# Mutating a minibinder against a NIPSNAP family protein

Target, a NIPSNAP family protein from Actinoplanes: MITCVVHYTIDPAQIPAFERFAHEWMRLVAAHGGIHHGYFLPAEGASDRAEALFSFDSLAAYEQYRTRFGVDPEFIAADRIRDESGCVLRYERTFMRPLLPPAA

Starting minibinder, 76 residues: GNALEELLPVLRRLLKNPADKEDREEFARLMDYADADELKVVYAEAVRSESYDPGQFSKIRVALADKIEEKAKEEQ

In silico complex, binder last:
């Protein structure tokens, strides 16, 4: 299993739009063979940083999943939330080996 | 045609500098000549590509998505 960690720099004025974007992507990842571990939004400290973590069985599975981006209407709609609001200023993806707690 | 082949080099310049006024105007002009299917190919590349300024580049993706919808209506 491989985990993608997305490090966001967001516009704090557009956090409500970022939340709508995040809800759609959590659903889309789960619907298309991934496990989404959640979005983590500013609470204390920096007002403009967010993190998202999701996993796929392999990098190959992730690459297959990415073929839907910019093609499938649900992915396009989710991207339009981000793009129209301008809520994401920058991002970086890091692929990591997960060490997760046991399911409860 | 050739609209797709002209759009992709401009898109690649916009990935590096999305605020470039001349490239944005050239991109807008070229989009008028493309059909919806050609623009969908450009949009898919725009989504898959990394930009040096993702926040500004989002404006290019909005323009593409809007133009695709406009062209699809004209072709109906």
């Amino acid at each position: 299993m491989i985990t993608c960690v997305v490090h966001y720099t967001i516009d704090p004025a557009q956090i409500p739009a970022f939340e709508r974007f995040a809800h759609e992507w959590m659903r889309l990842v789960a619907a298309h063979g991934g496990i989404h571990h959640g979005y983590f939004l500013p609470a204390e400290g920096a007002s403009d940083r967010a993190e998202a973590l999701f996993s796929f069985d392999s990098l190959a599975a992730y690459e297959q999943y990415r073929t839907r981006f910019g093609v499938d209407p649900e992915f396009i709609a989710a991207d339009r939330i981000r793009d129209e609001s301008g809520c994401v200023l920058r991002y970086e993806r890091t692929f990591m080996r997960p060490l997760l707690p046991p399911a409860a | 045609g050739n609209a797709l082949e002209e759009l992709l080099p401009v898109l690649r310049r916009l990935l590096k500098n999305p605020a470039d006024k001349e490239d944005r105007e050239e991109f807008a002009r070229l989009m008028d000549y493309a059909d919806a299917d050609e623009l969908k190919v450009v949009y898919a590349e725009a989504v898959r590509s990394e930009s040096y300024d993702p926040g500004q580049f989002s404006k290019i993706r909005v323009a593409l998505a809007d133009k695709i919808e406009e062209k699809a209506k004209e072709e109906q």

The target site combined a helical region, including R66, F69, G70, I76, R80 and D83, with a strand running from L89 to R93. The binder faced it with helix 3, helix 4 and the loop between them.

All structures here were modeled, so every effect on binding is a prediction rather than a measurement. Each mutant was made from, and compared with, the template, meaning the best design up to that point.

## Mutant 1

P to A at position 54 and G to R at position 55, both in helix 4, ranked better. Proline had packed against target R90 and Y91. Alanine kept the Y91 contact and, having the amide hydrogen that proline lacks, could hydrogen-bond to the backbone of target L89. Arginine retained glycine's backbone bond to L89, adding a salt bridge to target D11 and hydrogen bonds to the G86 and V88 backbone. Either mutation may have helped, and both entered the template.

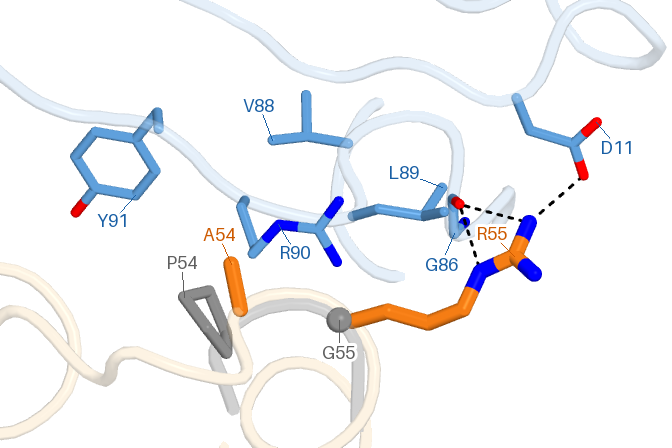
Mutations G55R and P54A near target D11, G86, L89 and Y91, with old side chains gray, new ones orange and target residues blue. In every panel, a dashed line is a polar contact in that particular model; some don't hold up in repeat predictions, and the text doesn't count them.

## Mutant 2

E to I at position 50, A to V at 54, R to K at 61 and V to Y at 62 were strongly disfavored by the calculation. No reliable binding pose emerged. In the template, loop residue E50 had paired with target R93, which isoleucine cannot do, while helix 4 residues R61 and V62 lay against target D83. The cause could not be isolated.

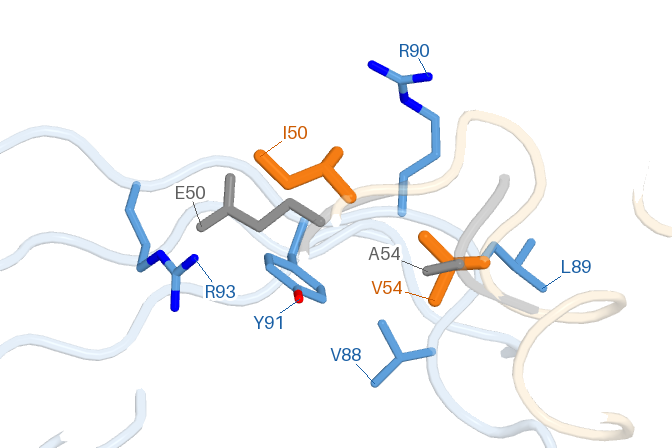
A54V and E50I beside target L89, Y91 and R93.

## Mutant 3

S to G at position 51 and Y to E at 52, both in the loop, ranked far worse. Old and new residues at most grazed the target strand, although binder E69 lost its salt bridge to target R80. These contacts explained little; glycine may have loosened the loop.

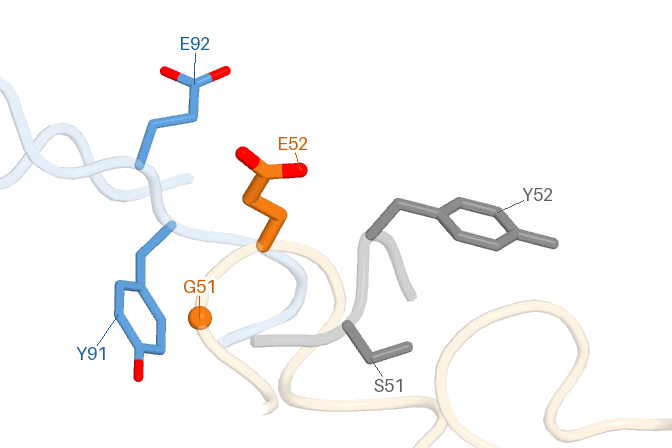
Y52E and S51G with target Y91 and E92.

## Mutant 4

Pairing S to G at position 51 with V to I at 62 also ranked far worse. Isoleucine packed on target D83 and E84 as valine had. Binder Y52 gained a backbone bond to target Y91, but in helix 3, R48 lost hydrogen bonds to target R66 and T67. Suspicion fell on the glycine shared with mutant 3.

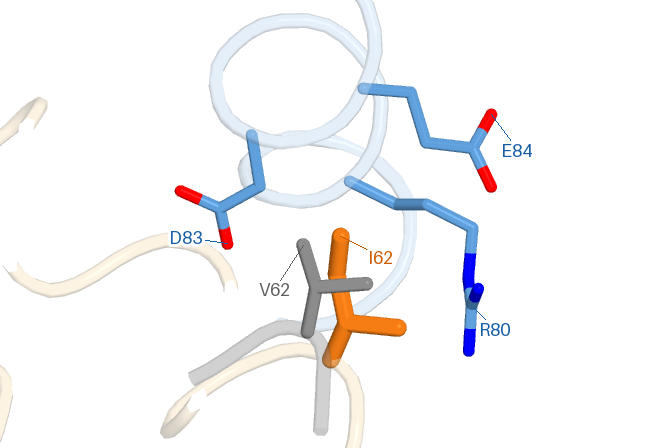
V62I beside target R80, D83 and E84.

## Mutant 5

Y to M at position 52 and R to Y at 61 were heavily disfavored. The binder adopted a different pose, with methionine on target Y91 and tyrosine on target E63 and R66. The salt bridge from binder R61 to target D83 was gone, suggesting that it had helped position helix 4.

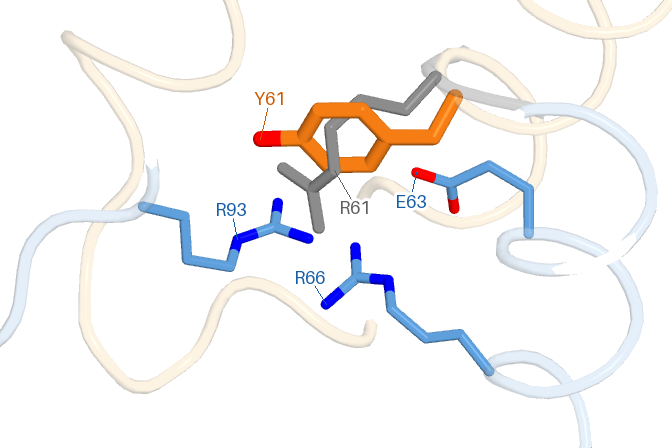
R61Y with target E63, R66 and R93, the old binder overlaid on the new pose.

## Mutant 6

Y to R at position 43, E to Q at 50, A to L at 54 and R to Q at 61 ranked much worse. In helix 3, arginine kept tyrosine's packing on target G70 and I76 and added a salt bridge to target D79. Leucine reached target R82 and V88. The neutral glutamines, however, gave up salt bridges to target R93 and D83, perhaps outweighing those gains.

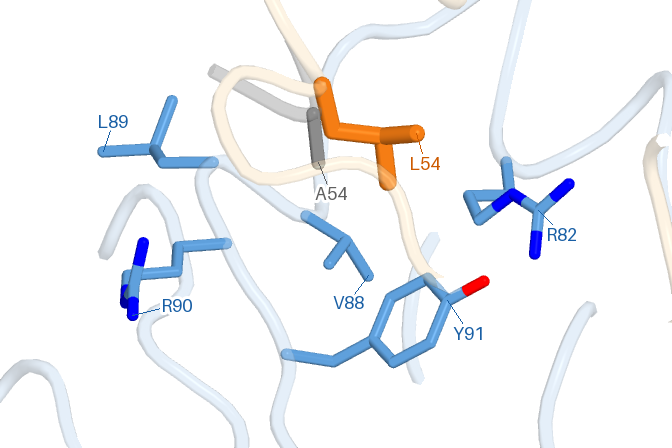
A54L among target R82, V88, L89 and Y91.

## Mutant 7

The calculation strongly disfavored D to L at position 53 with R to K at 61. The binder could not be placed with confidence. Loop residue D53 had only brushed target L89, but may have stabilized the start of helix 4. Lysine kept the positive charge, though it offers fewer hydrogen bonds than arginine to an acid such as target D83.

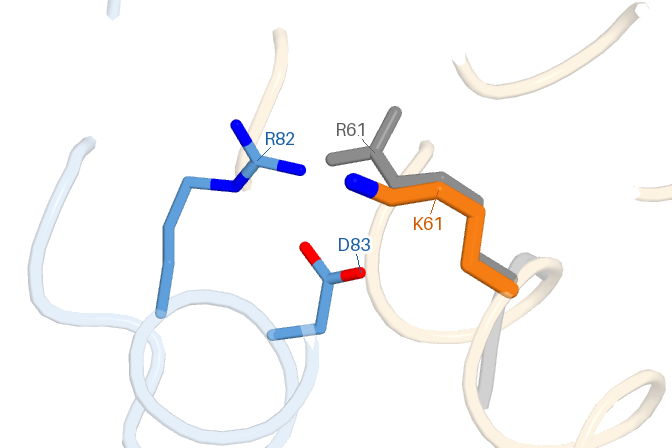
R61K near target R82 and D83, the mutant overlaid on the template's pose.

## Mutant 8

D to G at position 66 and E to I at 69 ranked worse. Both helix 4 acids had formed salt bridges with target R80, and neither replacement kept a steady contact. Losing that charge pairing was the likely cost, though glycine also tends to destabilize helices.

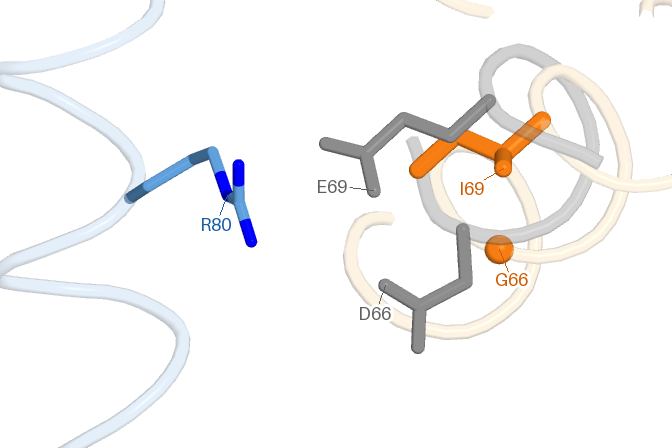
D66G and E69I with target R80.

## Mutant 9

E to S at position 50 and R to G at 55 ranked far worse. Neither small residue held on to the target, so the salt bridges to target R93 and D11 disappeared. Binder A54 also lost its backbone bond to target L89, suggesting a broader loss of grip on the strand.

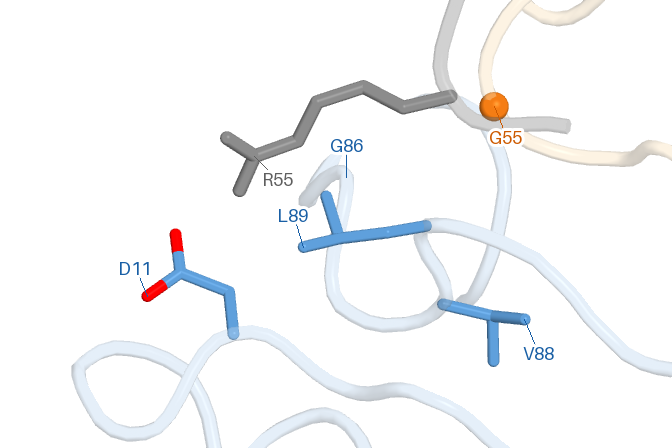
R55G near target D11, G86, V88 and L89.

## Mutant 10

A to D at position 44 and R to D at 61 were sharply disfavored, and the modeled pose was unreliable. In helix 3, A44 had just grazed target F69, G70 and V71, a nonpolar patch ill suited to a charge. Aspartate at 61 would probably repel target D83, which arginine had attracted.

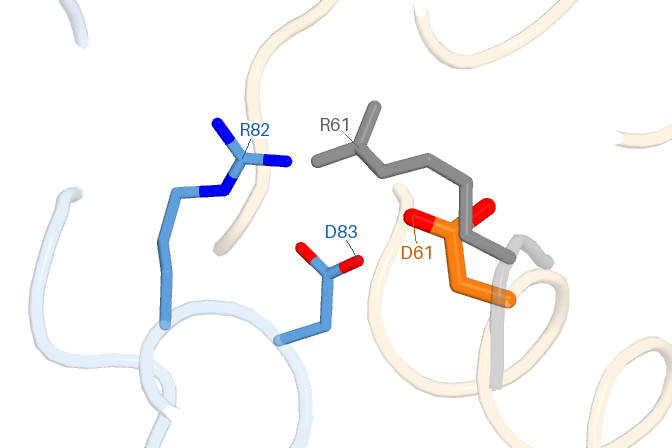
R61D near target R82 and D83, the mutant overlaid on the template's pose.

## Mutant 11

A to R at position 54 and R to H at 61 ranked much worse. The binder settled differently: residue 54 left the target strand for F69, and residue 61 left target D83 for E63 and R66. Histidine, short and mostly neutral, was probably a poor substitute for arginine.

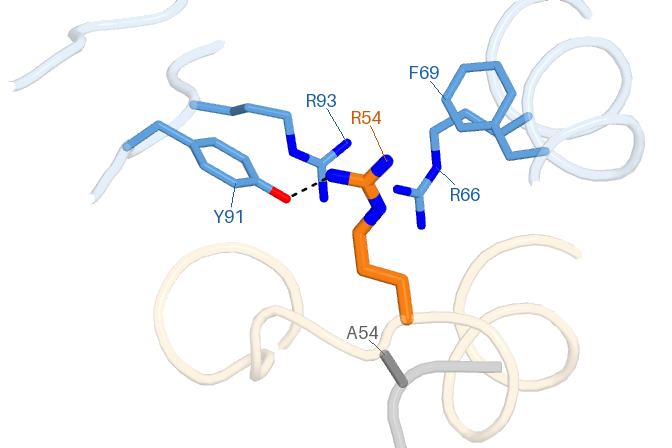
A54R with target R66, F69, Y91 and R93, the old binder overlaid on the new pose.

## Mutant 12

Y to F at position 43, E to D at 50, R to K at 55 and R to Y at 61 ranked far worse. No dependable pose was found. The first three were chemically conservative, yet could still alter reach or hydrogen bonding. The fourth removed the charge that had paired with target D83.

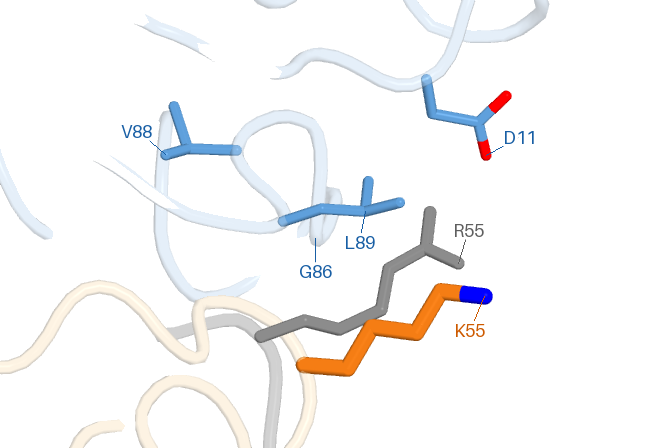
R55K near target D11, G86 and L89, the mutant overlaid on the template's pose.

## Mutant 13

R to E at position 48 and A to E at 54 left the ranking about level. The pose shifted. Arginine in helix 3 had bonded to the target backbone at R66, T67 and F69; glutamate instead formed salt bridges with target R66 and R93 and a hydrogen bond with target Y62. Meanwhile, binder E54 lost the L89 backbone bond and sat near the like charge of target D83. Gains and losses may have canceled, and the template was kept.

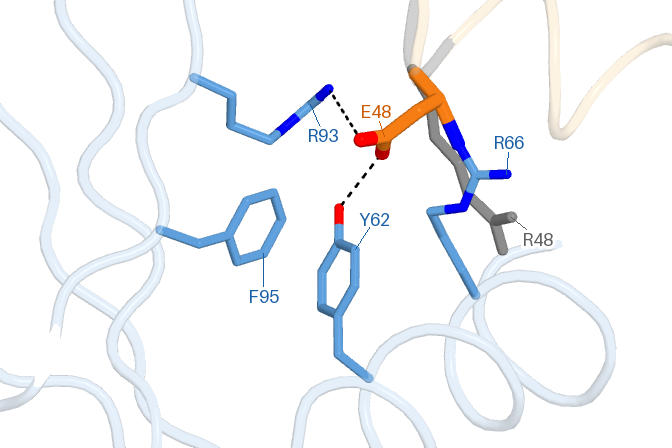
R48E with target Y62, R66 and R93, the old binder overlaid on the new pose.

## Mutant 14

E to L at position 50, Y to S at 52, S to V at 58 and D to N at 66 were strongly disfavored. The pose was too uncertain to interpret. Valine lacked the hydroxyl with which S58, in helix 4, could bond to target D83, and the acids facing target R93 and R80 were gone.

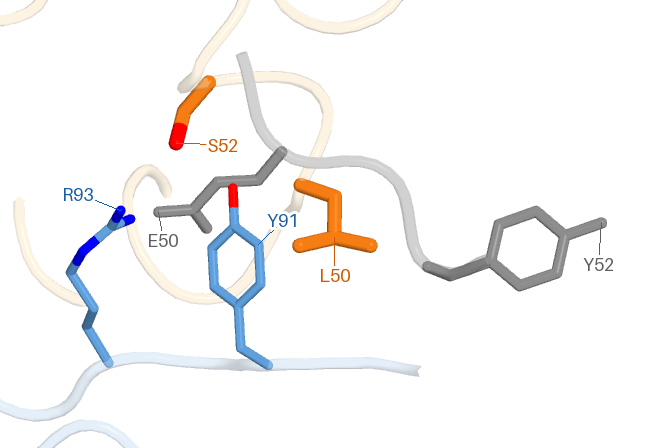
E50L and Y52S with target Y91 and R93.

## Mutant 15

A to N at position 44, A to W at 54, R to T at 55 and S to N at 58 ranked far worse. Again, no convincing pose resulted. Threonine could not replace the salt bridge to target D11, and tryptophan may have crowded the strand, but neither was tested alone.

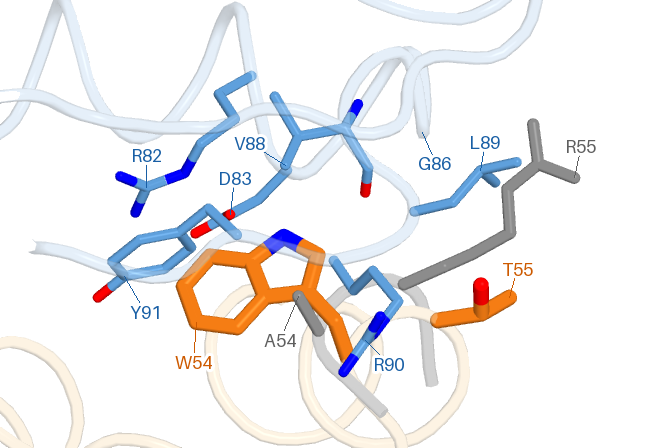
A54W and R55T near target D83, G86, L89 and Y91.

## Mutant 16

A to Q at position 44, V to A at 47, R to K at 48 and A to M at 54 ranked about the same. In helix 3, glutamine packed on target V71, alanine kept target F69 but lost G70, and lysine retained the backbone bond to target R66. Methionine preserved the L89 backbone bond while packing on target R90 and Y91, so position 54 could take a longer side chain. None was carried forward.

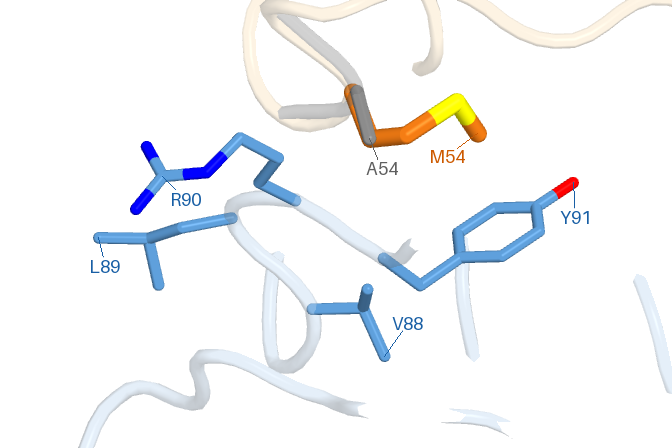
A54M beside target L89, R90 and Y91.

## Mutant 17

S to Q at position 49, E to L at 50, R to Y at 55 and D to Y at 66 were heavily disfavored. The model offered no trustworthy placement. Loop residue S49 had scarcely met target Y91, whereas the other mutations removed charged partners of target R93, D11 and R80, a likelier explanation.

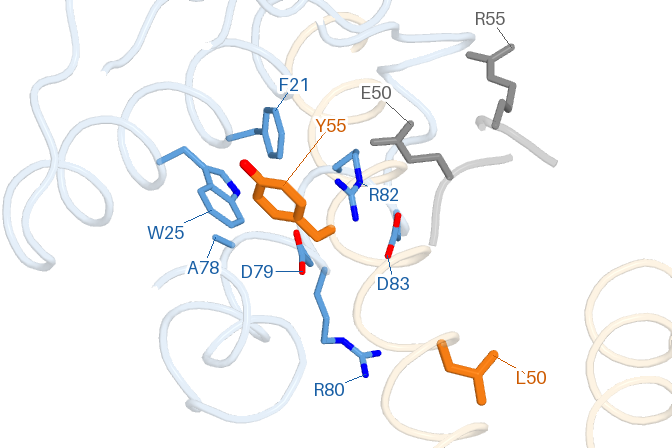
R55Y and E50L with target W25, D79, R82 and D83, the mutant overlaid on the template's pose.

## Mutant 18

V to L at position 47 and R to V at 61 ranked much worse, with no well-defined pose. Leucine might have fitted poorly where valine had packed on target F69 and G70. Replacing R61 again removed the salt bridge to target D83.

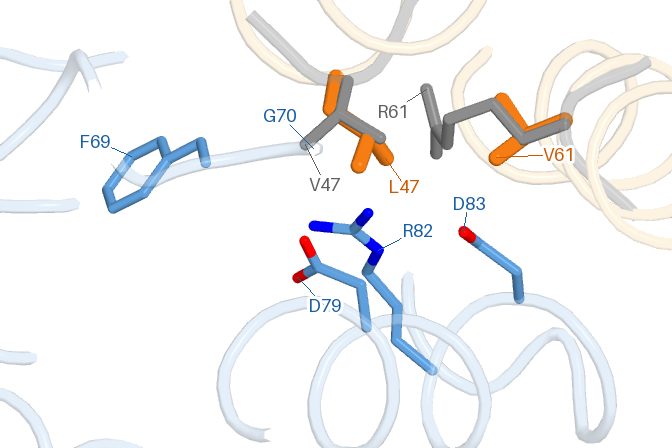
V47L and R61V with target F69, G70 and D83.

## Mutant 19

K to A at position 40, R to D at 48, Y to N at 52 and V to I at 62 were favored by the calculation. In helix 3, alanine packed on target G70, where lysine had made no steady contact. Aspartate traded arginine's backbone contacts for salt bridges to target R66 and R93 and a hydrogen bond to target Y62. Asparagine remained peripheral, and isoleucine kept valine's contacts.

Binder E45 also paired with target R66, and binder Y43 bonded to target D79, while binder E50 lost its bridge to R93. An acid between the target's arginines plausibly helped, although it was not isolated. All four mutations were kept.

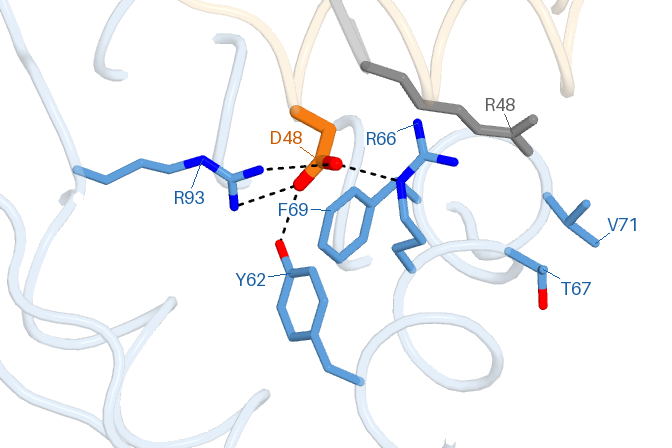
R48D among target Y62, R66 and R93.

## What this target wants from a binder

Mutant 19 was the best design overall and ranked far better than the start, with a confidently predicted interface.

Final sequence: GNALEELLPVLRRLLKNPADKEDREEFARLMDYADADELAVVYAEAVDSESNDARQFSKIRIALADKIEEKAKEEQ

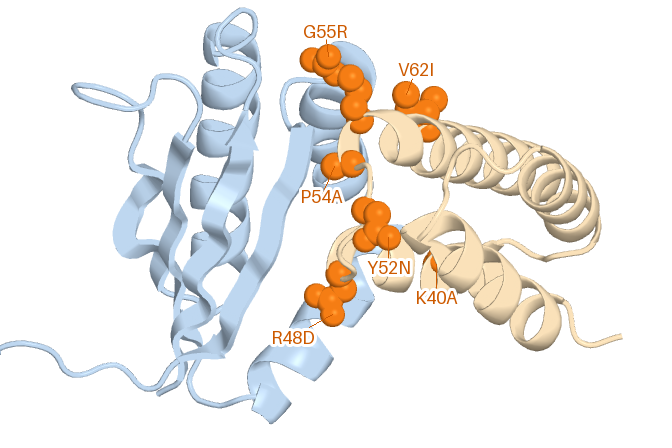
The final complex, with the target pale blue, the binder pale orange and side chains that differ from the start as orange spheres.

The predictions favored matching the target's charges patch by patch. Binder acids D48 and E45 served the basic patch at target R66 and R93, while D66 and E69 served target R80. Binder R55 reached target D11, and R61, with the small polar S58, engaged target D83.

Packing came from the aromatic Y43 and compact, nonpolar A40 and V47 around target F69 and G70, and from I62 on target D83 and E84. Position 54 suited a residue that preserved the backbone bond to target L89, such as alanine or methionine.

The predictions argued against glycine at binder position 51, removing the acids facing target R80, or replacing E50, R55 or R61. Every mutant that replaced one of those three ranked far worse, even with a similar residue, although each also carried other mutations that may have shared the blame.